Minibinder variants against a cupin type-2 domain-containing protein

An arginine near the C-terminus of the target stood out in the modelled site: the starting binder paired a strand with its backbone, laid a tryptophan against it and hydrogen-bonded to it from a loop. The target was a cupin type-2 domain-containing protein from leotiomyceta, possibly a single domain of it, and the binder was a 92-residue minibinder. All structures and statements about binding here were computed predictions, not measurements.

Target sequence: MSLFPDPRRIVTGHSQDGKSIVVDDNTISCLPTSIKCNFAVLYETHEFPATLHEWEDPIRQRTTNLANQNGVVLRVVDFPPNTETAFHRTESLDFGILHQGEITCHLDDGVRVEMKAGDTCVQRGTIHGWTNYSNKPARMYFVLTAAEPVVVRGTTLGEKGFDRKHVASGGTREGSSSQLEATT

Starting binder: GDEDDIWIEYILRYRDDSGGEDIRTEIRVKIRITGDGVIEIYIRFDQNGNVNVVIFYATQEILDAVLDAWDNLSNQEFIDFIKELILEFSLG

Predicted structure:
């Protein structure tokens, strides 16, 4: 179910003789997720500084990155009423802007921050979750850029508890698409 | 304590050069199930040096999906599954 109109995205670029032009002006469809939120990736880059030579729409390549070690991701997320995300961490610096509705950011130890439309939250690699407690949908825009993992007192946050000294199960798989291996 | 936790680790290394580009993917999934039933999942997804790491708390349904995916999906299908998990559990 659509929570908001799909966002319009305008992209500028250059003609063959270097004049500024509009290279794309379109509505970008939000996609559903299994966690009830809808989202759209509006743009991404894979280099920093960005490469802006020939226009090629990065979101048409069907690749979606939440954090890009070599670039930037811009996305929009729609939160239904009474919806929460999982408590999670990424190795990124995240700029979250609440466009419409209300949202609450949850951190450790019961810390919560309520946001109103127009508010900005900067996530500095912090574990967090988003909850829409209201009876209205909310729309947030996110800009994510890669960051080094956060280290506190010699411990990389997020890897604590995943050290050795446990009974492990699982496995390792290796493979290749090489047709030379398949045909010889 | 930590000694009672259950630990599962999956490592996938896959090379796909069928499309004219040499794409090397390494996935490391670490799963910790605490004695009181809390499920933490760590994913490191490395494709040609572009690394994405996400850590999240999972439901039993998600855990079962990960276990099933490892057992039943091809290498490329597992890569696609993990990319979708990363997307969904780190939207913002």
């Amino acid at each position: 179910m659509s929570l908001f109109p799909d966002p319009r995205r305008i992209v500028t670029g250059h003609s063959q003789d270097g004049k500024s032009i509009v290279v794309d002006d379109n509505t970008i469809s939000c996609l559903p997720t299994s966690i009830k939120c809808n989202f759209a990736v509006l743009y991404e880059t894979h280099e920093f500084p960005a490469t802006l030579h020939e226009w090629e729409d990065p979101i048409r390549q069907r690749t979606t990155n939440l954090a890009n070690q070599n670039g930037v991701v811009l996305r929009v997320v729609d939160f239904p009423p009474n919806t929460e995300t999982a408590f999670h961490r990424t190795e990124s610096l995240d700029f979250g802007i609440l466009h419409q509705g209300e949202i609450t950011c949850h951190l450790d130890d019961g810390v919560r921050v309520e946001m109103k439309a127009g508010d900005t939250c900067v996530q500095r690699g912090t574990i967090h979750g988003w909850t829409n407690y209201s009876n209205k949908p909310a729309r947030m825009y996110f800009v994510l850029t890669a960051a080094e993992p956060v280290v506190v007192r010699g411990t990389t946050l997020g890897e604590k508890g995943f050290d050795r000294k446990h009974v492990a199960s699982g496995g390792t798989r290796e493979g290749s698409s090489s047709q030379l291996e398949a045909t010889t | 304590g930590d000694e009672d936790d259950i630990w599962i680790e999956y490592i996938l290394r896959y090379r796909d050069d069928s499309g004219g580009e040499d794409i090397r993917t390494e996935i490391r999934v670490k799963i910790r199930i605490t004695g009181d039933g809390v499920i933490e999942i760590y994913i490191r997804f490395d494709q040609n040096g572009n690394v994405n790491v996400v850590i999240f708390y999972a439901t039993q349904e998600i855990l079962d999906a990960v276990l099933d995916a490892w057992d039943n999906l091809s290498n490329q299908e597992f890569i696609d599954f993990i990319k979708e998990l990363i997307l969904e559990f780190s939207l913002g």

The binder's first strand ran along target residues 169 to 177, including that arginine, R173. Its fourth strand paired with target F87, R89 and E91, while its second helix and tail reached target F39, L66, R75 and V77. Every change was made in the binder, and each variant was compared with its parent, the best design up to that point.

1. L12D with I31V gave a far lower predicted affinity than the starting design. Binder L12, in the first strand, had only grazed target R173, and I31, in the second, had only grazed target F162. The variant could not be placed reliably on the target, so contacts did not explain the loss. Aspartate is a poor strand former and may have unsettled the first strand, although the changes were not tested separately.

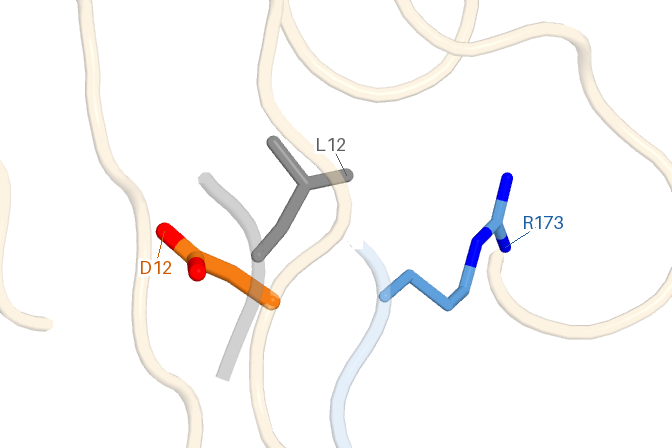
L12D near target R173, with the variant laid onto the parent's pose (old side chain gray, new side chain orange, target residues blue). Dashes in these pictures mark polar contacts in a single prediction; some don't hold up in repeat predictions, and the text doesn't count them.

2. L12E with K30D scored below the parent. Binder E12 met target G175 and L180, and D30, in the second strand, touched target F162 as the lysine had. The pose shifted: binder W7 left target F162, and both W7 and E9 lost their backbone hydrogen bonds to target S169. Together with variant 1, this suggested that an acid at position 12 disturbed the strand pairing, though K30D may have contributed.

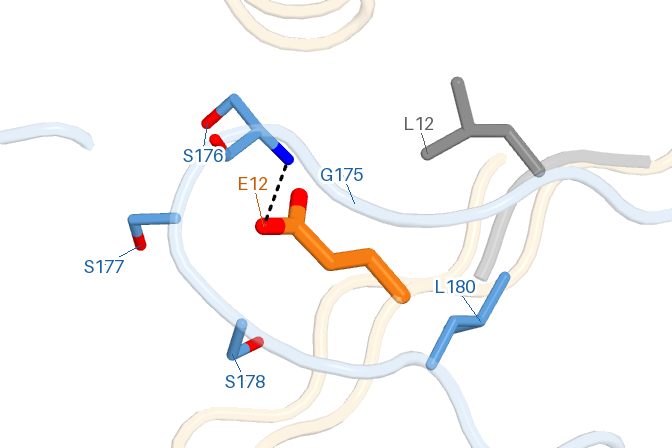
L12E with target G175 to S178 and L180, the parent laid onto the variant's pose.

3. Y14S was predicted to be neutral, and the starting design remained the parent. The first-strand tyrosine had rested against target G175 and S176, whereas serine hardly reached G175. This strand paired through its backbone, which may be why the ring was dispensable.

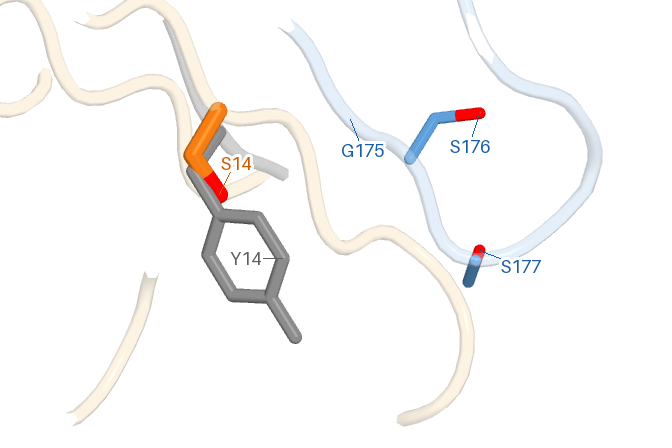
Y14S beside target G175, S176 and S177.

4. I55F raised the predicted affinity and was carried forward. In the fourth strand, phenylalanine kept the isoleucine's backbone hydrogen bond to target R89 and its contact with G158, and also reached I127. Elsewhere, binder K30 gained a salt bridge to target E159, and binder K83 met target T64. The new side chain may have let the strand settle better against the target, but no single contact could be credited.

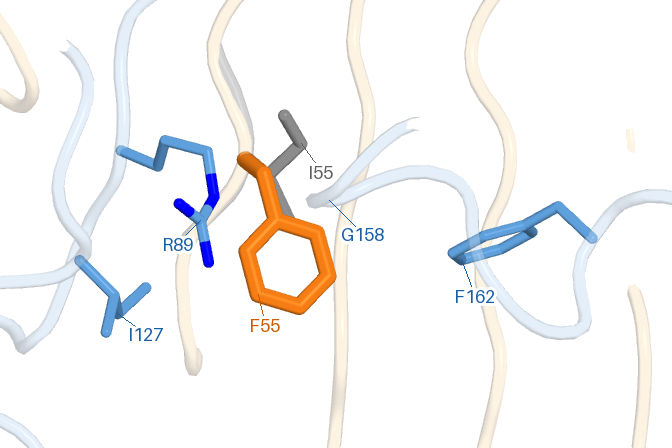
I55F among target R89, I127, G158 and F162.

5. D17T with K83R scored level with the new parent, and neither was kept. In the loop after the first strand, T17 made a backbone hydrogen bond to target S177, which the aspartate had only brushed in the parent. In the second helix, R83 retained the contact with target T64 and added L66. Binder D16 lost its hydrogen bond to target S177, so gains and losses may have cancelled.

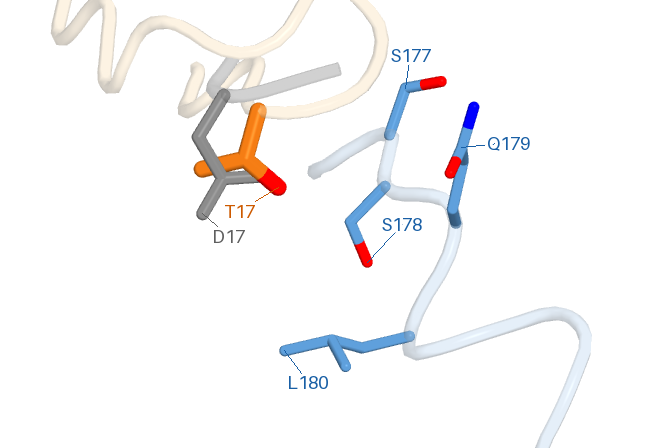
D17T near target S177, S178, Q179 and L180.

6. K30M left the predicted affinity about the same. Methionine stayed against target F162 but could not form the lysine's salt bridge with target E159. That charge pair apparently contributed little, as is common for salt bridges that compete with water.

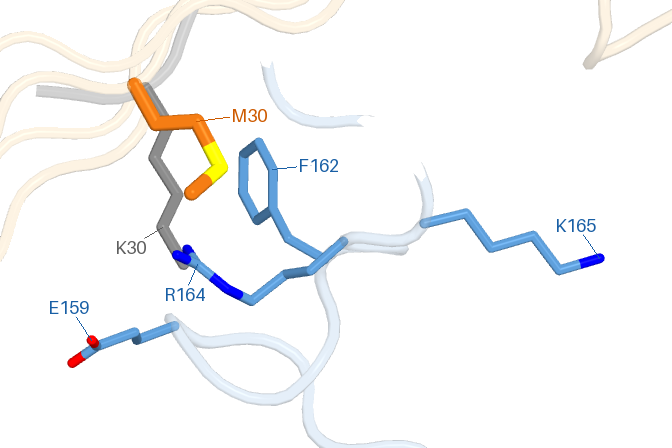
K30M with target E159, F162, R164 and K165.

7. L87Q and F89H, both in the second helix, were together predicted to be neutral. Glutamine lay against target F39 and L66 as leucine had, presumably using its methylene groups. Histidine only skimmed target A86 and H88, giving up the phenylalanine's packing with A86 and backbone hydrogen bond to H88. The phenylalanine may therefore have been adding little.

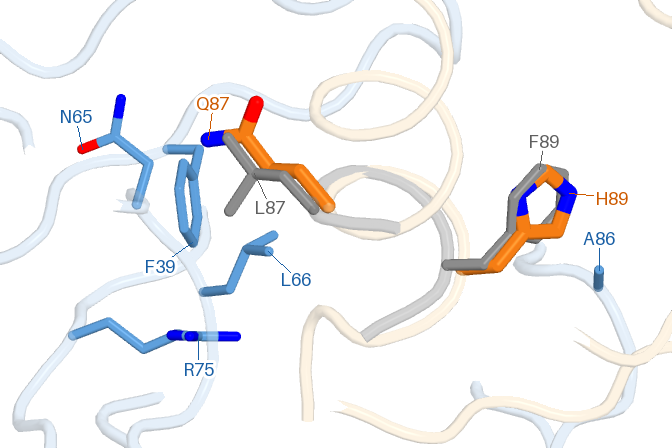
L87Q and F89H with target F39, N65, L66, R75 and A86.

8. E84Q with F89I scored above the parent, and both changes were carried forward alongside I55F. Position 84, also in the second helix, had no persistent target contact as either residue. I89 kept the contact with target A86 and the backbone hydrogen bond to H88, and now packed against H88 as well. A compact, branched side chain may have fitted here better than a ring, but removing the charge at position 84 could also have mattered.

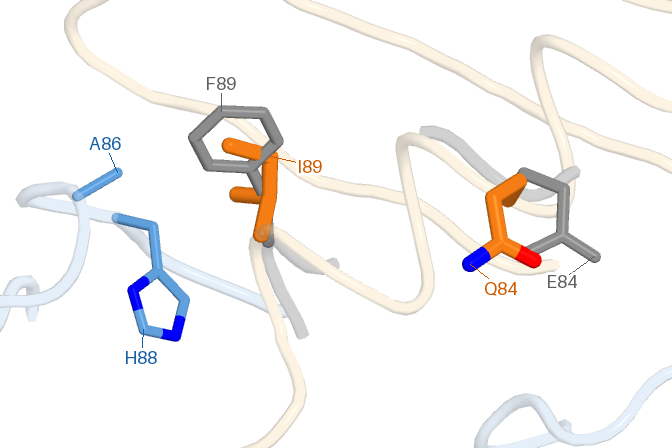
F89I and E84Q, shown with target A86 and H88.

9. D16E with I89V made no appreciable difference to predicted affinity. At the end of the first strand, the longer glutamate lost the aspartate's hydrogen bond to target S177. Valine held on to target A86 and the backbone bond to H88 but no longer packed against H88. That extra packing was thus unlikely to be the whole explanation for variant 8.

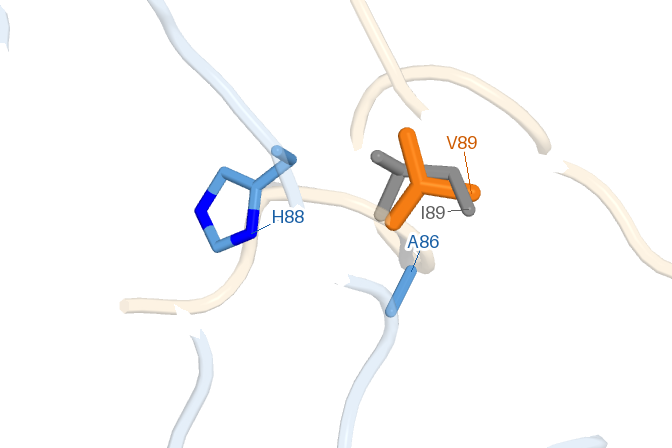
I89V next to target A86 and H88.

10. N50L scored on a par with the parent. At the start of the fourth strand, asparagine had hydrogen-bonded to the backbone of target Q69, while leucine leaned on target H46 and N70 instead. Trading a polar bond for packing seemed to be an even exchange.

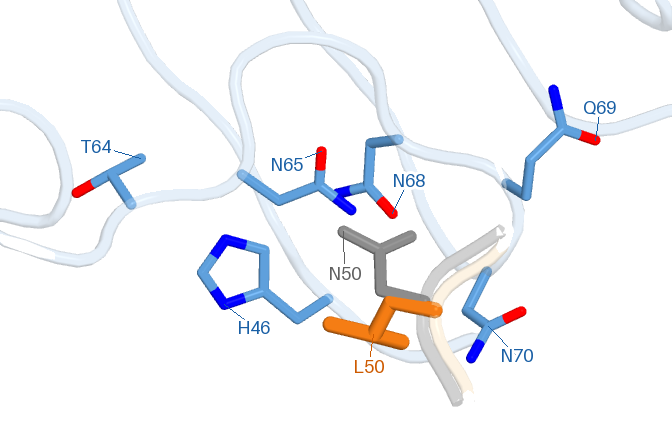
N50L among target H46, N68, Q69 and N70.

11. Y10F was predicted to be neutral. Either ring in this first-strand position lay over target G170, where the absence of a side chain lets an aromatic group approach the backbone. The tyrosine hydroxyl appeared unnecessary.

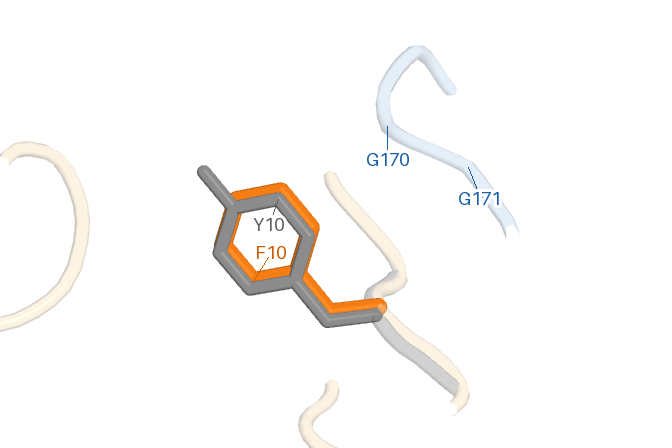
Y10F beside target G170 and G171.

12. S90D with L91D, in the binder's tail, was predicted to be deleterious. D90 kept the backbone hydrogen bond to target R75 and touched T90, but brought its negative charge close to target D94. L91 had nestled against target F39 and V77, with its own backbone bond to R75. D91 kept V77 and hydrogen-bonded to target T85, but lost F39 and R75. Charge repulsion and the loss of a hydrophobic contact were both plausible causes, and this variant could not separate them.

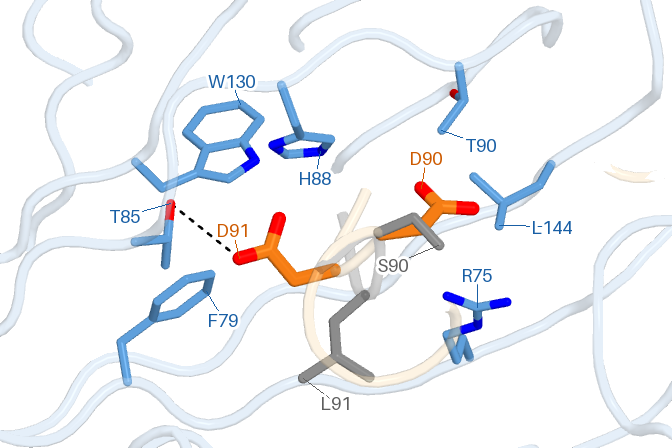
L91D and S90D among target R75, F79, T85, H88, T90, W130 and L144.

13. With D2W, predicted affinity was essentially unchanged. Neither residue made lasting contact with the target from the N-terminal loop, so the large hydrophobic ring presumably had nothing to bury itself against.

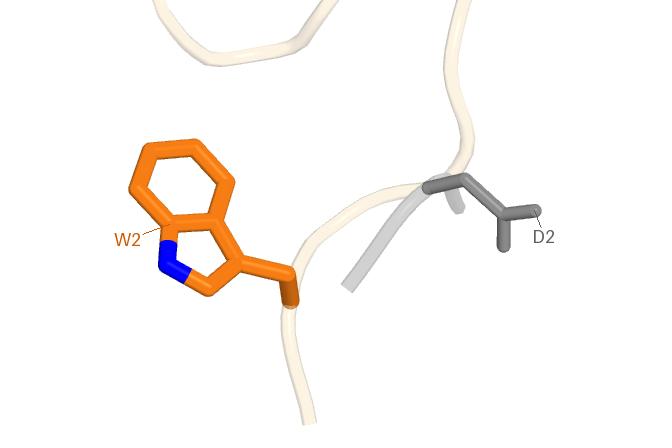
D2W, with the parent laid onto the variant's pose and no target residue close enough to draw.

14. F55M scored about the same as the parent. Methionine preserved the backbone bond to target R89 and the contact with G158, but lost I127 and F162, both of which the ring touched in this parent. Those ring contacts therefore did not seem essential.

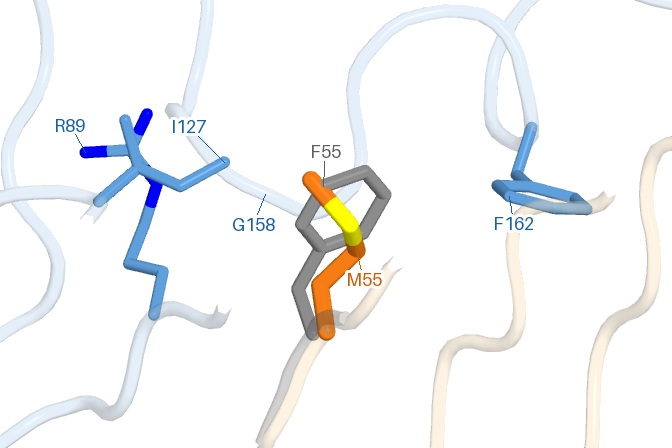
F55M with target R89, I127, G158 and F162.

15. R15Y was predicted to have no real effect. Tyrosine made the same backbone hydrogen bonds to target G175 and S177 as arginine. This first-strand position appeared to work through its main chain, with no need for a positive charge.

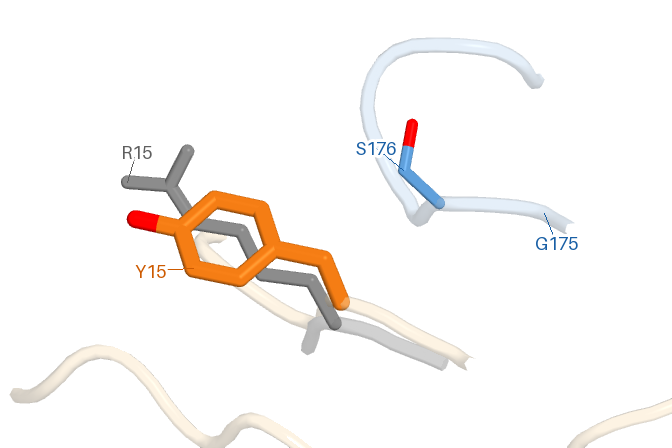
R15Y alongside target G175 and S176.

16. R15K with F56W roughly matched the parent in predicted affinity. Lysine maintained the backbone pairing with target G175 and S177. In the fourth strand, tryptophan sat against target H88 as phenylalanine had, suggesting that there was room for a larger ring but no reward for it.

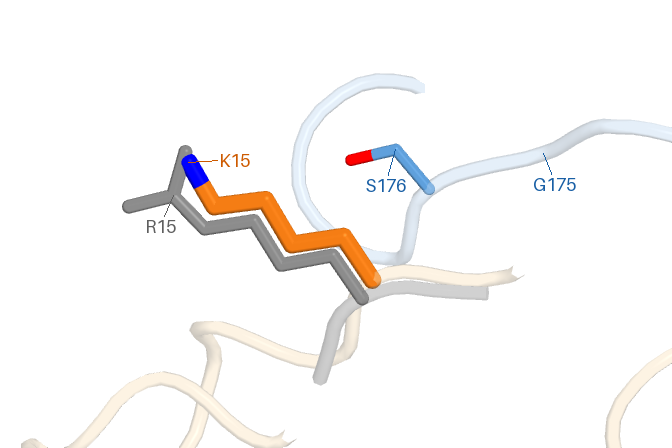
R15K alongside target G175 and S176.

17. F55D was predicted to be neutral. Aspartate lost target I127 and F162 but kept G158 and the backbone bond to R89, and it added packing and a salt bridge with R89 that may have compensated. Aromatic, flexible and acidic residues had now scored alike here, so the contacts did not explain why isoleucine had scored below phenylalanine. One possibility was that its branched beta carbon, which the other three lack, fitted poorly.

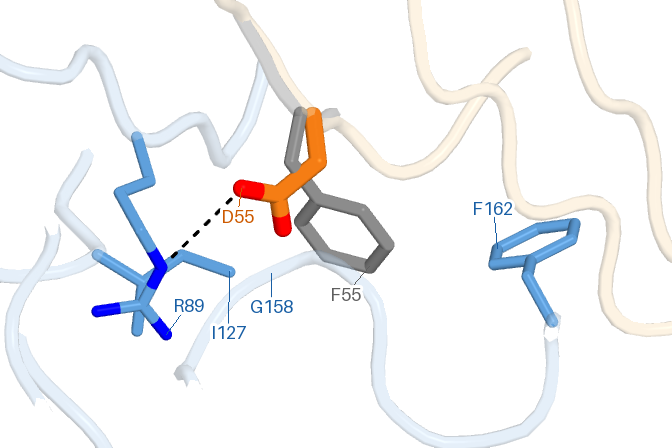
F55D among target R89, I127, G158 and F162.

18. E88W scored level with the parent and was not kept. The second-helix glutamate had touched target T33 and I35 and hydrogen-bonded to S34. Tryptophan covered all three residues without those bonds, so broader packing may have stood in for the polar contacts.

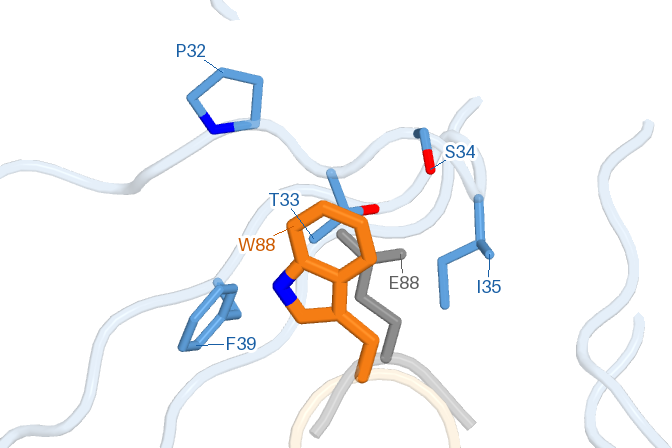
E88W with target P32, T33, S34, I35 and F39.

The best design overall was variant 8, which carried I55F, E84Q and F89I. Its predicted affinity was far higher than that of the start, and its interface was modelled with confidence.

Final binder: GDEDDIWIEYILRYRDDSGGEDIRTEIRVKIRITGDGVIEIYIRFDQNGNVNVVFFYATQEILDAVLDAWDNLSNQEFIDFIKQLILEISLG

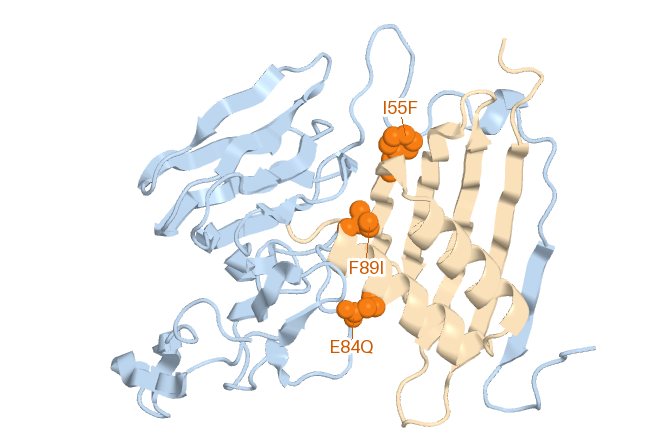
The final complex, with the target pale blue, the binder pale orange and the side chains that differ from the start as orange spheres.

The predictions favored a binder that offered this target two strands for backbone pairing: binder residues 7 to 15 along target S169 to S177, and binder residues 53 to 57 along target E91 to F87. Many side chains on these strands could vary, with Y or F accepted at position 10, Y or S at 14, R, Y or K at 15, and F or W at 56. At position 55, phenylalanine was favored over isoleucine, and methionine or aspartate served about as well as phenylalanine. Binder W7, Y57 and W70 supplied aromatic packing against target F162, F87 and R173, respectively, but were never varied.

In the second helix, the predictions favored a small, branched hydrophobic residue, I or V, at position 89 beside target A86, in combination with Q84. In the tail, they favored an uncharged S90 and a hydrophobic L91 against target F39 and V77. The changes to avoid, each seen only as part of a pair, were acids in place of binder L12 and aspartates at binder positions 90 and 91.